How does one binder satisfy a surface that is part grease and part charge? This site on the major sperm protein of Caenorhabditis sets nonpolar side chains among lysines and acidic residues. Covering the nonpolar ones is generally favorable, but a charged group that loses its water needs a partner in return.

Our binder is a nanobody. Every structure and binding verdict here comes from computation, not from experiment.

Here is the target: MEKSEDGVKTVPLQQTVSDSQLSERADVDLSVDPEEALFPPVGAGKSDHMVVNYTKFRLALKAKCSNNGVFRVDPVFQIIEPNKCKNVTISRSPGGVIKKNDKVLLMYAPCDEKMTDVKAFFKELDLKSKDGQKYVKIPIGVESGQKKVNLDR

And here is the starting nanobody: QVQLQESGGGLVQPGGSLRLSCAASGRTGTLYTASWFRQAPGKEREFVAVAKWSTGITFYADSVQGRFTVSRDDAKNTVYLQMNSLKPEDTAVYYCAIKFLYDGGRRLTYWGQGTQVTVSA

Backbone model:
């Protein structure tokens, strides 16, 4: 299968390569839509994100949250097959305060077709080396990106 | 605020072609990413194609590569999926998702409601 070069069509996802660059090319290897988790200024809420695996590899995923007291991520562990998508839900507790650097990291690594216990997989991987783990970041913020400055004036 | 309207689905014979359209209306921004997904009965939604206009990068699922092409018409705020050499395996509800870039750097994704494509003799 060839690519036809217009920037619109057939640039195959990294089919040739660059496994060492997977994390630096998160929008190429994985996409997350929406890219940010936005919540109202106060109150509980949920933010659903579709994660797409553009690679030819089976990927194990682990969600890490910078603020576990306020946010939960579901599921924490999952597998995404090549060219498939999966949902990740970020939930905010009712009394939680959003901090400026709050975020979720989706760590990912290739895994064998026989691997089924993602939690154990990441425990082993975490013990060996963090250099083998790549991630995509989901910043957490307040809905209405433009502050309601009108209210102050 | 933004509504996406998909169209162009229908019944087609194997080997045929369809062009799906995804027209955006409302407070649209600059087109940043356009994606197509599909879901067959009893299966999980799967990726079909994505075009990221900011980088010129496009990706296609292996099962559609060489047969499907994403494009757009900026004047109409419309994204297309040209589907050629259709196979029964392509039967699904097809969804578009468009991410817009707005002033201030915010990116917002909107989804269409889906359009049915059926490929059968």
């Amino acid at each position: 299968m060839e690519k036809s070069e217009d920037g619109v069509k057939t640039v195959p996802l990294q089919q040739t390569v660059s496994d060492s660059q997977l994390s630096e090319r998160a929008d190429v290897d994985l996409s997350v839509d929406p890219e940010e988790a936005l919540f109202p200024p106060v109150g509980a809420g949920k933010s659903d994100h579709m994660v797409v695996n553009y690679t030819k590899f089976r990927l194990a995923l682990k969600a890490k949250c910078s603020n576990n007291g306020v946010f939960r991520v579901d599921p924490v562990f999952q597998i995404i097959e090549p060219n498939k998508c999966k949902n990740v839900t970020i939930s905010r507790s009712p009394g939680g305060v959003i901090k400026k650097n709050d975020k979720v990291l989706l760590m990912y690594a290739p895994c064998d077709e026989k691997m089924t216990d993602v939690k154990a997989f990441f425990k082993e991987l975490d013990l060996k080396s963090k250099d083998g783990q790549k991630y995509v970041k989901i910043p957490i913020g307040v809905e209405s990106g433009q502050k309601k400055v009108n209210l102050d004036r | 605020q933004v509504q996406l309207q998909e169209s162009g689905g229908g019944l087609v014979q194997p080997g045929g072609s369809l062009r799906l359209s995804c027209a955006a209306s409302g407070r649209t921004g600059t087109l940043y990413t356009a994606s197509w997904f599909r879901q067959a009965p009893g299966k999980e939604r799967e990726f079909v194609a994505v075009a990221k206009w900011s980088t010129g990068i496009t990706f296609y699922a292996d099962s559609v590569q060489g047969r499907f092409t994403v494009s757009r018409d900026d004047a109409k705020n419309t994204v297309y999926l040209q589907m050629n050499s259709l196979k029964p395996e392509d039967t699904a509800v097809y969804y578009c998702a468009i991410k817009f870039l707005y002033d201030g750097g915010r990116r917002l994704t909107y989804w269409g409601q889906g359009t049915q494509v059926t490929v059968s003799a």

Numbering runs sequentially along each chain, not by an antibody scheme. At the outset, the nanobody's framework residues Phe37, Phe47 and Trp111 together cover the target's Met50, Val52, Tyr54 and Cys85. Its Glu44 and Glu46 pair with target Lys86 and Lys84, while CDR3 reaches target Asp33 and Glu35. Every edit is made to the best nanobody so far, which we call the working design.

We begin in CDR3, with proline in place of Asp103. The change seems to do nothing to predicted binding. The aspartate has no lasting contact with the target, and the variant cannot be placed with confidence, so we learn little about the structure. Asp103 stays.

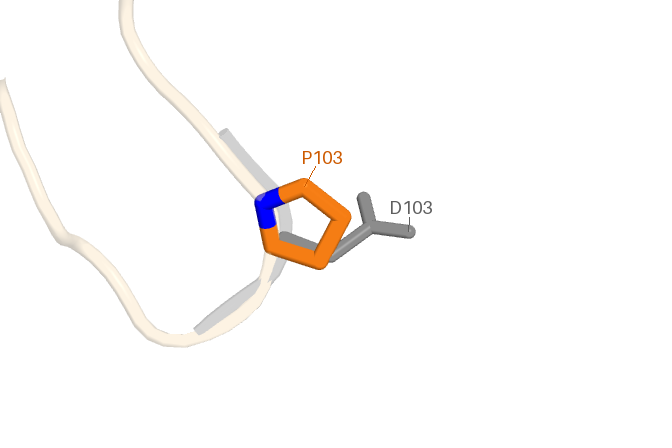
Proline in place of Asp103, overlaid on the earlier pose, with the old side chain gray and the new one orange; target residues, blue elsewhere, are too distant to appear. Only one of the repeated predictions is pictured each time, with dashes for its possible hydrogen bonds; the discussion ignores those that don't recur across predictions.

The next trial combines glutamate in place of Val50, in CDR2, with lysine in place of Arg107, in CDR3. According to the prediction, this variant binds far better than the working design. Valine lies against target Tyr54; glutamate, in a shifted pose, forms a salt bridge with target Arg25. Meanwhile, the salt bridge from position 107 to target Glu35 fades to a glancing touch. The new charge pair is a plausible source of the gain, but this trial cannot separate the edits. We carry both forward.

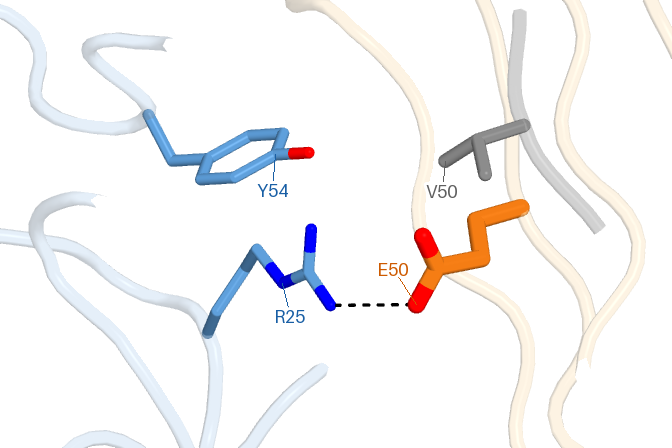
Glutamate in place of Val50, with target Arg25 and Tyr54.

Now take glycine in place of Phe59, in CDR2. The binder bearing it is predicted to stick far less well than the working design. The phenyl ring rests against target Gln15 and Arg25, and without it no reliable pose emerges. Glycine removes that contact surface and loosens the backbone, and either could matter.

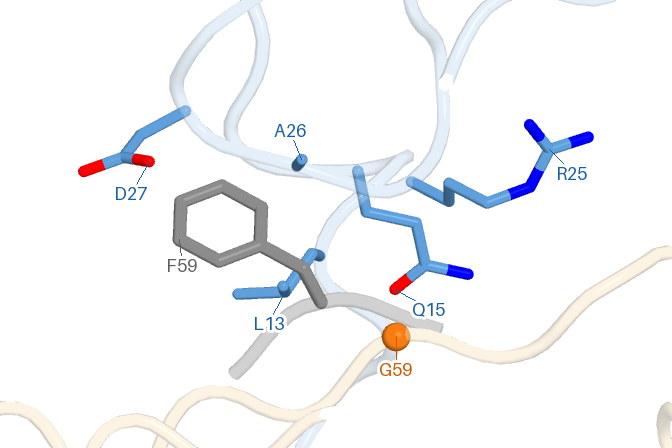
Glycine in place of Phe59, with target Gln15, Arg25 and their neighbors.

Suppose we put alanine in place of Ile57, in CDR2, and glutamate in place of Lys99, in CDR3. If these edits go ahead, the working design is expected to remain the better binder by far. Ile57 has no regular partner, but Lys99 forms a salt bridge with target Glu35. The variant's placement is uncertain. Turning that attraction into repulsion is the likelier problem, although the alanine may contribute.

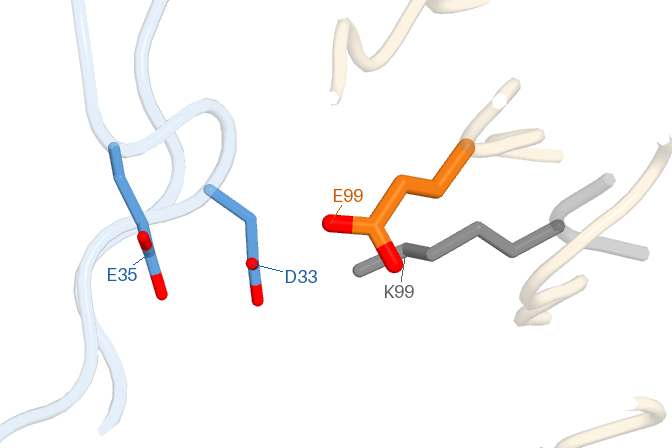
Glutamate in place of Lys99, with target Asp33 and Glu35.

Next come glycine in place of Glu50 and tryptophan in place of Phe59. Together they seem to hurt predicted binding badly. The salt bridge to target Arg25 disappears and the binder shifts. Where phenylalanine meets target Gln15 and Arg25, tryptophan leans on target Val28 and hydrogen-bonds to its backbone. Those new contacts apparently cannot repay what is lost.

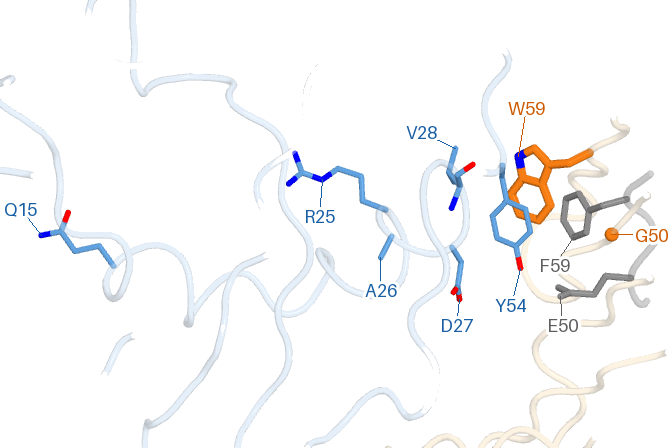
Glycine in place of Glu50 and tryptophan in place of Phe59, with target residues including Gln15, Arg25 and Val28.

Back in CDR3, we have histidine in place of Thr109. The prediction has this variant binding far worse than the working design. Threonine sits against target Asp33 and hydrogen-bonds to it. Histidine can donate a hydrogen bond too, but it yields no dependable pose, perhaps because its ring puts the donor at a different distance and angle.

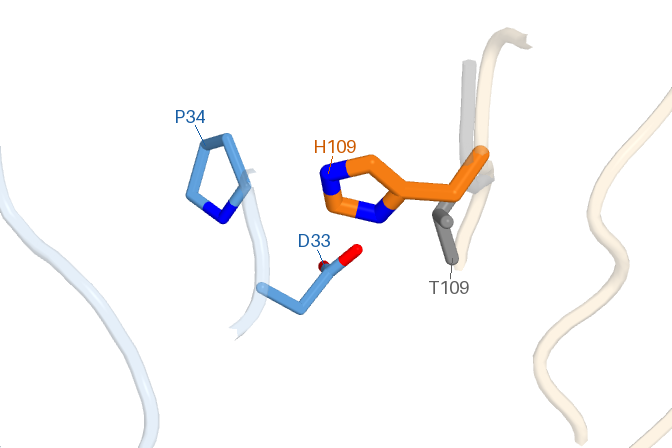
Histidine in place of Thr109, overlaid on the earlier pose, with target Asp33 and Pro34.

Another trial pairs tyrosine in place of Thr58, in CDR2, with glycine in place of Lys107. The binder bearing both is modelled as holding on far more weakly than the working design. Thr58 only grazes target Leu13, as Lys107 does target Glu35, and the variant has no clear placement. Such light contacts do not explain so large a loss.

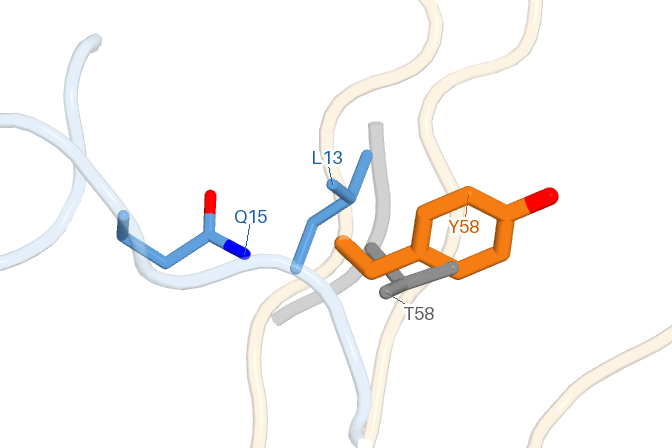
Tyrosine in place of Thr58, overlaid on the earlier pose, with target Leu13 and Gln15.

What about arginine in place of Glu50? If this edit goes ahead, the variant is expected to fall far behind the working design. The bridge to target Arg25 is lost, and the binder moves. The new arginine pairs with target Asp27, hydrogen-bonds to that residue's backbone and lies against target Tyr54. These contacts look attractive, yet the arrangement that pairs with Arg25 appears to suit the whole interface better.

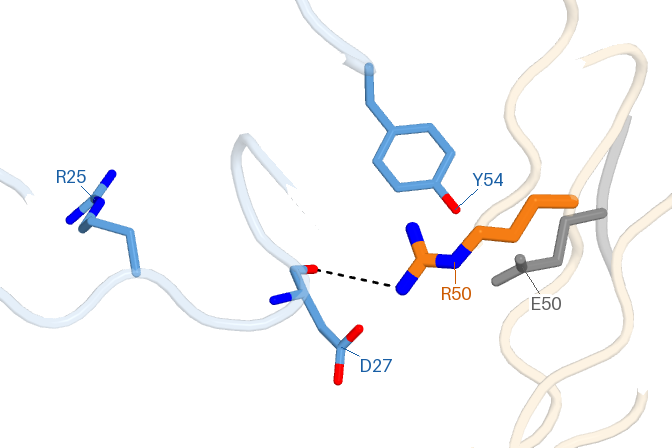
Arginine in place of Glu50, with target Arg25, Asp27 and Tyr54.

Now consider arginine in place of Lys99 with serine in place of Leu101, both in CDR3. The combination seems to do heavy damage to predicted binding. Lys99 pairs with target Glu35, Leu101 has no persistent target contact, and the variant's pose is unresolved. Keeping the positive charge is not enough here. Arginine may fit poorly, or leucine may support the loop; we cannot tell which.

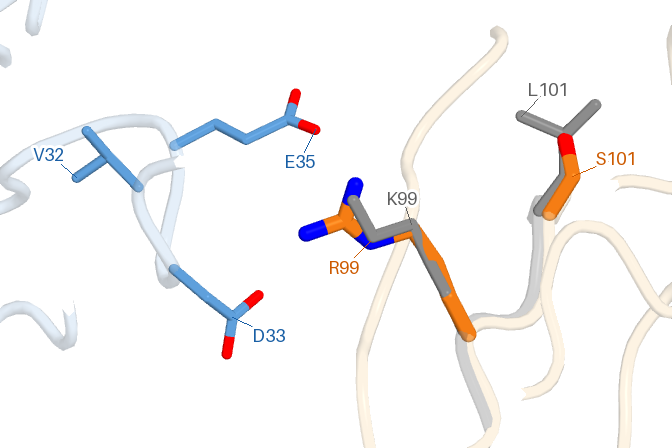
Arginine in place of Lys99 and serine in place of Leu101, overlaid on the earlier pose, with target Val32, Asp33 and Glu35.

Then we have alanine in place of Glu50. According to the prediction, it binds far worse than the working design. A methyl group cannot pair with target Arg25, and no convincing pose is found. Because this edit comes alone, it gives cleaner evidence that the glutamate side chain matters.

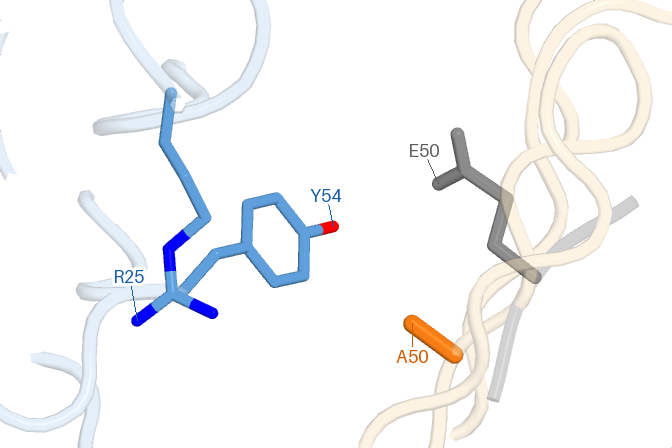
Alanine in place of Glu50, with target Arg25 and Tyr54.

The following trial puts alanine in place of Thr109. This binder is predicted to stick far less well than the working design. Alanine lacks the hydroxyl that bonds to target Asp33, and its placement is doubtful. Since a smaller residue suffers as well as a larger one, crowding cannot be the whole story, and the hydrogen bond probably counts.

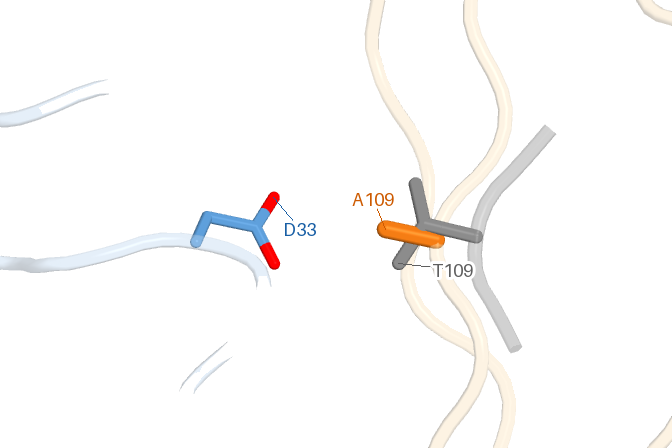
Alanine in place of Thr109, with target Asp33.

Take tryptophan in place of Glu50 together with tyrosine in place of Thr109. If both go ahead, the working design is expected to stay far ahead. Bulky rings replace the partners of target Arg25 and Asp33, and the model settles on no trustworthy pose. Either edit could be enough to explain this.

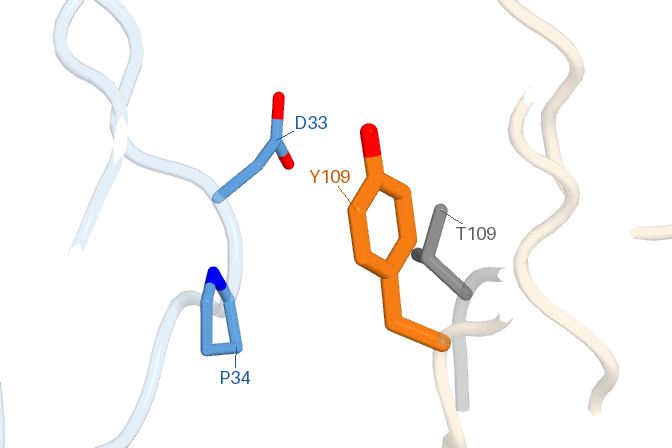
Tyrosine in place of Thr109, with target Asp33 and Pro34.

Now we try tyrosine in place of Phe59. The change seems to help predicted binding. Phenylalanine touches target Gln15 and Arg25; after a shift in pose, tyrosine stays against Arg25. An aromatic face is a good neighbor for arginine, but both residues offer one, and no hydrogen bond appears for the added hydroxyl, so the contacts leave the gain unexplained. Tyr59 joins the working design.

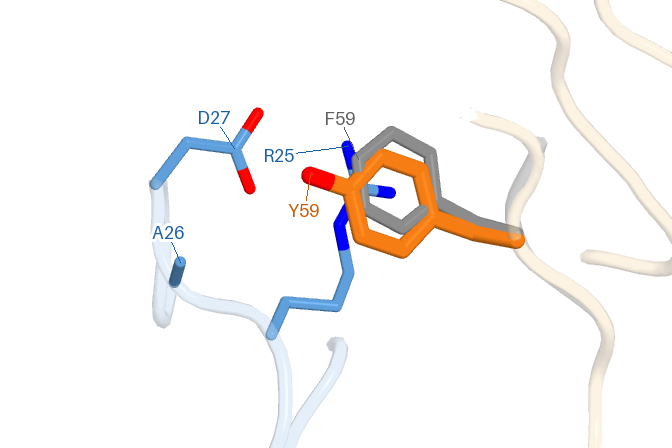
Tyrosine in place of Phe59, with the earlier binder overlaid on the new pose, beside target Arg25, Ala26 and Asp27.

Next is aspartate in place of Glu50. By the prediction, this variant binds far worse than the working design. Glutamate reaches target Arg25 despite the nearby negative charge of target Asp27. With aspartate the binder repositions, the bridge is gone, and the side chain merely brushes target Tyr54. The charge is the same but the chain is one methylene shorter, which suggests that reach matters too.

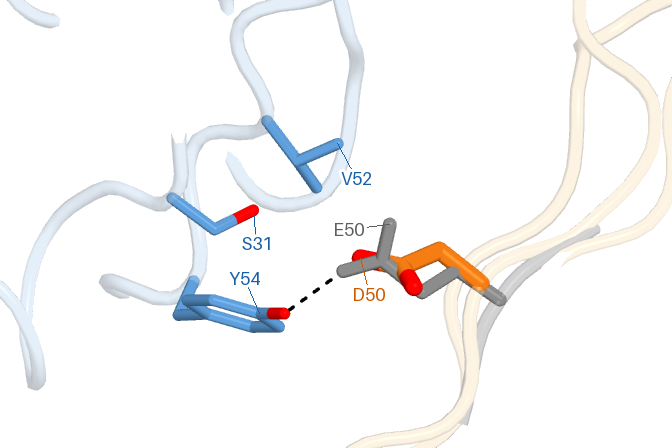
Aspartate in place of Glu50, with the earlier binder overlaid on the new pose, beside target Ser31, Val52 and Tyr54.

Over in CDR1, we put leucine in place of the nanobody's Arg27. The binder bearing it is predicted to stick better than the working design. Neither side chain keeps up a contact with the target. The pose does adjust, and the nanobody's Glu44 now nestles against its salt-bridge partner, target Lys86. The benefit is presumably indirect, by a route the contacts do not reveal. We keep Leu27.

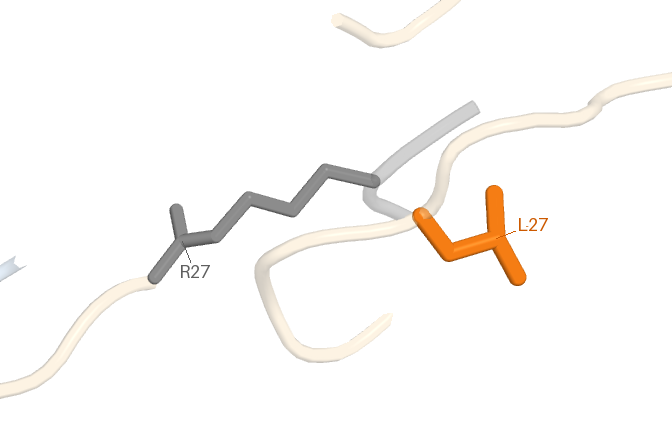
Leucine in place of Arg27, with the earlier binder overlaid on the new pose and no target residue near enough to draw.

Now consider glycine in place of Asp103, in CDR3. If this edit goes ahead, the working design is expected to be roughly matched. Neither residue engages the target in any lasting way, which fits the similar outcome with proline. Asp103 remains.

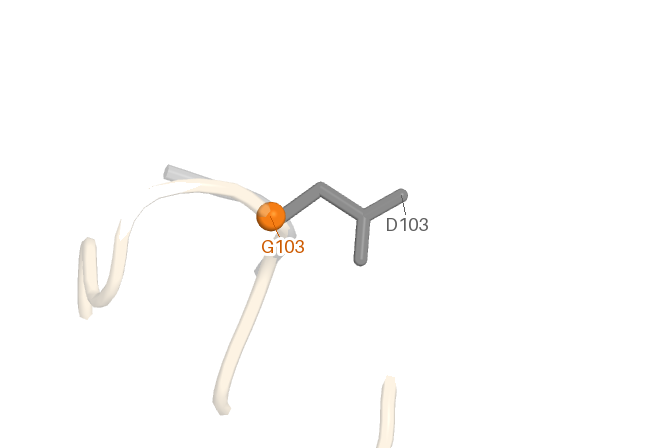
Glycine in place of Asp103, with no target residue near enough to draw.

The best design overall therefore carries leucine in place of Arg27, glutamate in place of Val50, tyrosine in place of Phe59 and lysine in place of Arg107. It is predicted to bind far better than the starting nanobody, and its interface is modelled with confidence.

Here is its sequence: QVQLQESGGGLVQPGGSLRLSCAASGLTGTLYTASWFRQAPGKEREFVAEAKWSTGITYYADSVQGRFTVSRDDAKNTVYLQMNSLKPEDTAVYYCAIKFLYDGGRKLTYWGQGTQVTVSA

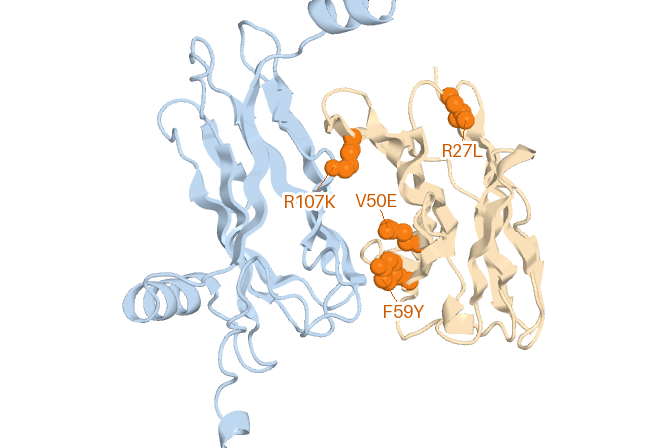
The whole final complex, with the target pale blue, the binder pale orange and the side chains that differ from the start as orange spheres.

So what does this target want? The predictions favor a nonpolar center flanked by well-placed polar partners. The nanobody's Phe37, Phe47 and Trp111 cover the target's Met50, Val52, Tyr54 and Cys85. Its Arg45 and Phe47 make backbone hydrogen bonds with target Cys85 and Asn83, and its Glu44 and Glu46 meet the target's lysines. No trial tests these positions, so their importance rests on the modelled structure.

In CDR2, the predictions favor glutamate at position 50, long enough to reach target Arg25, and an aromatic ring at 59 against that same arginine, with tyrosine ahead of phenylalanine. In CDR3, they favor threonine at 109 for target Asp33 and, on the weaker evidence of paired edits, lysine at 99 for target Glu35. The nanobody's Lys52 and Arg106 add untested salt bridges to target Asp27 and Glu36. Away from the contacts, leucine is preferred to arginine at binder position 27, while 103 seems tolerant.

What the predictions tell us to avoid is shortening, removing or reversing the acid at 50, stripping the ring from 59, and trading the small hydroxyl-bearing side chain at 109 for a methyl group or a ring.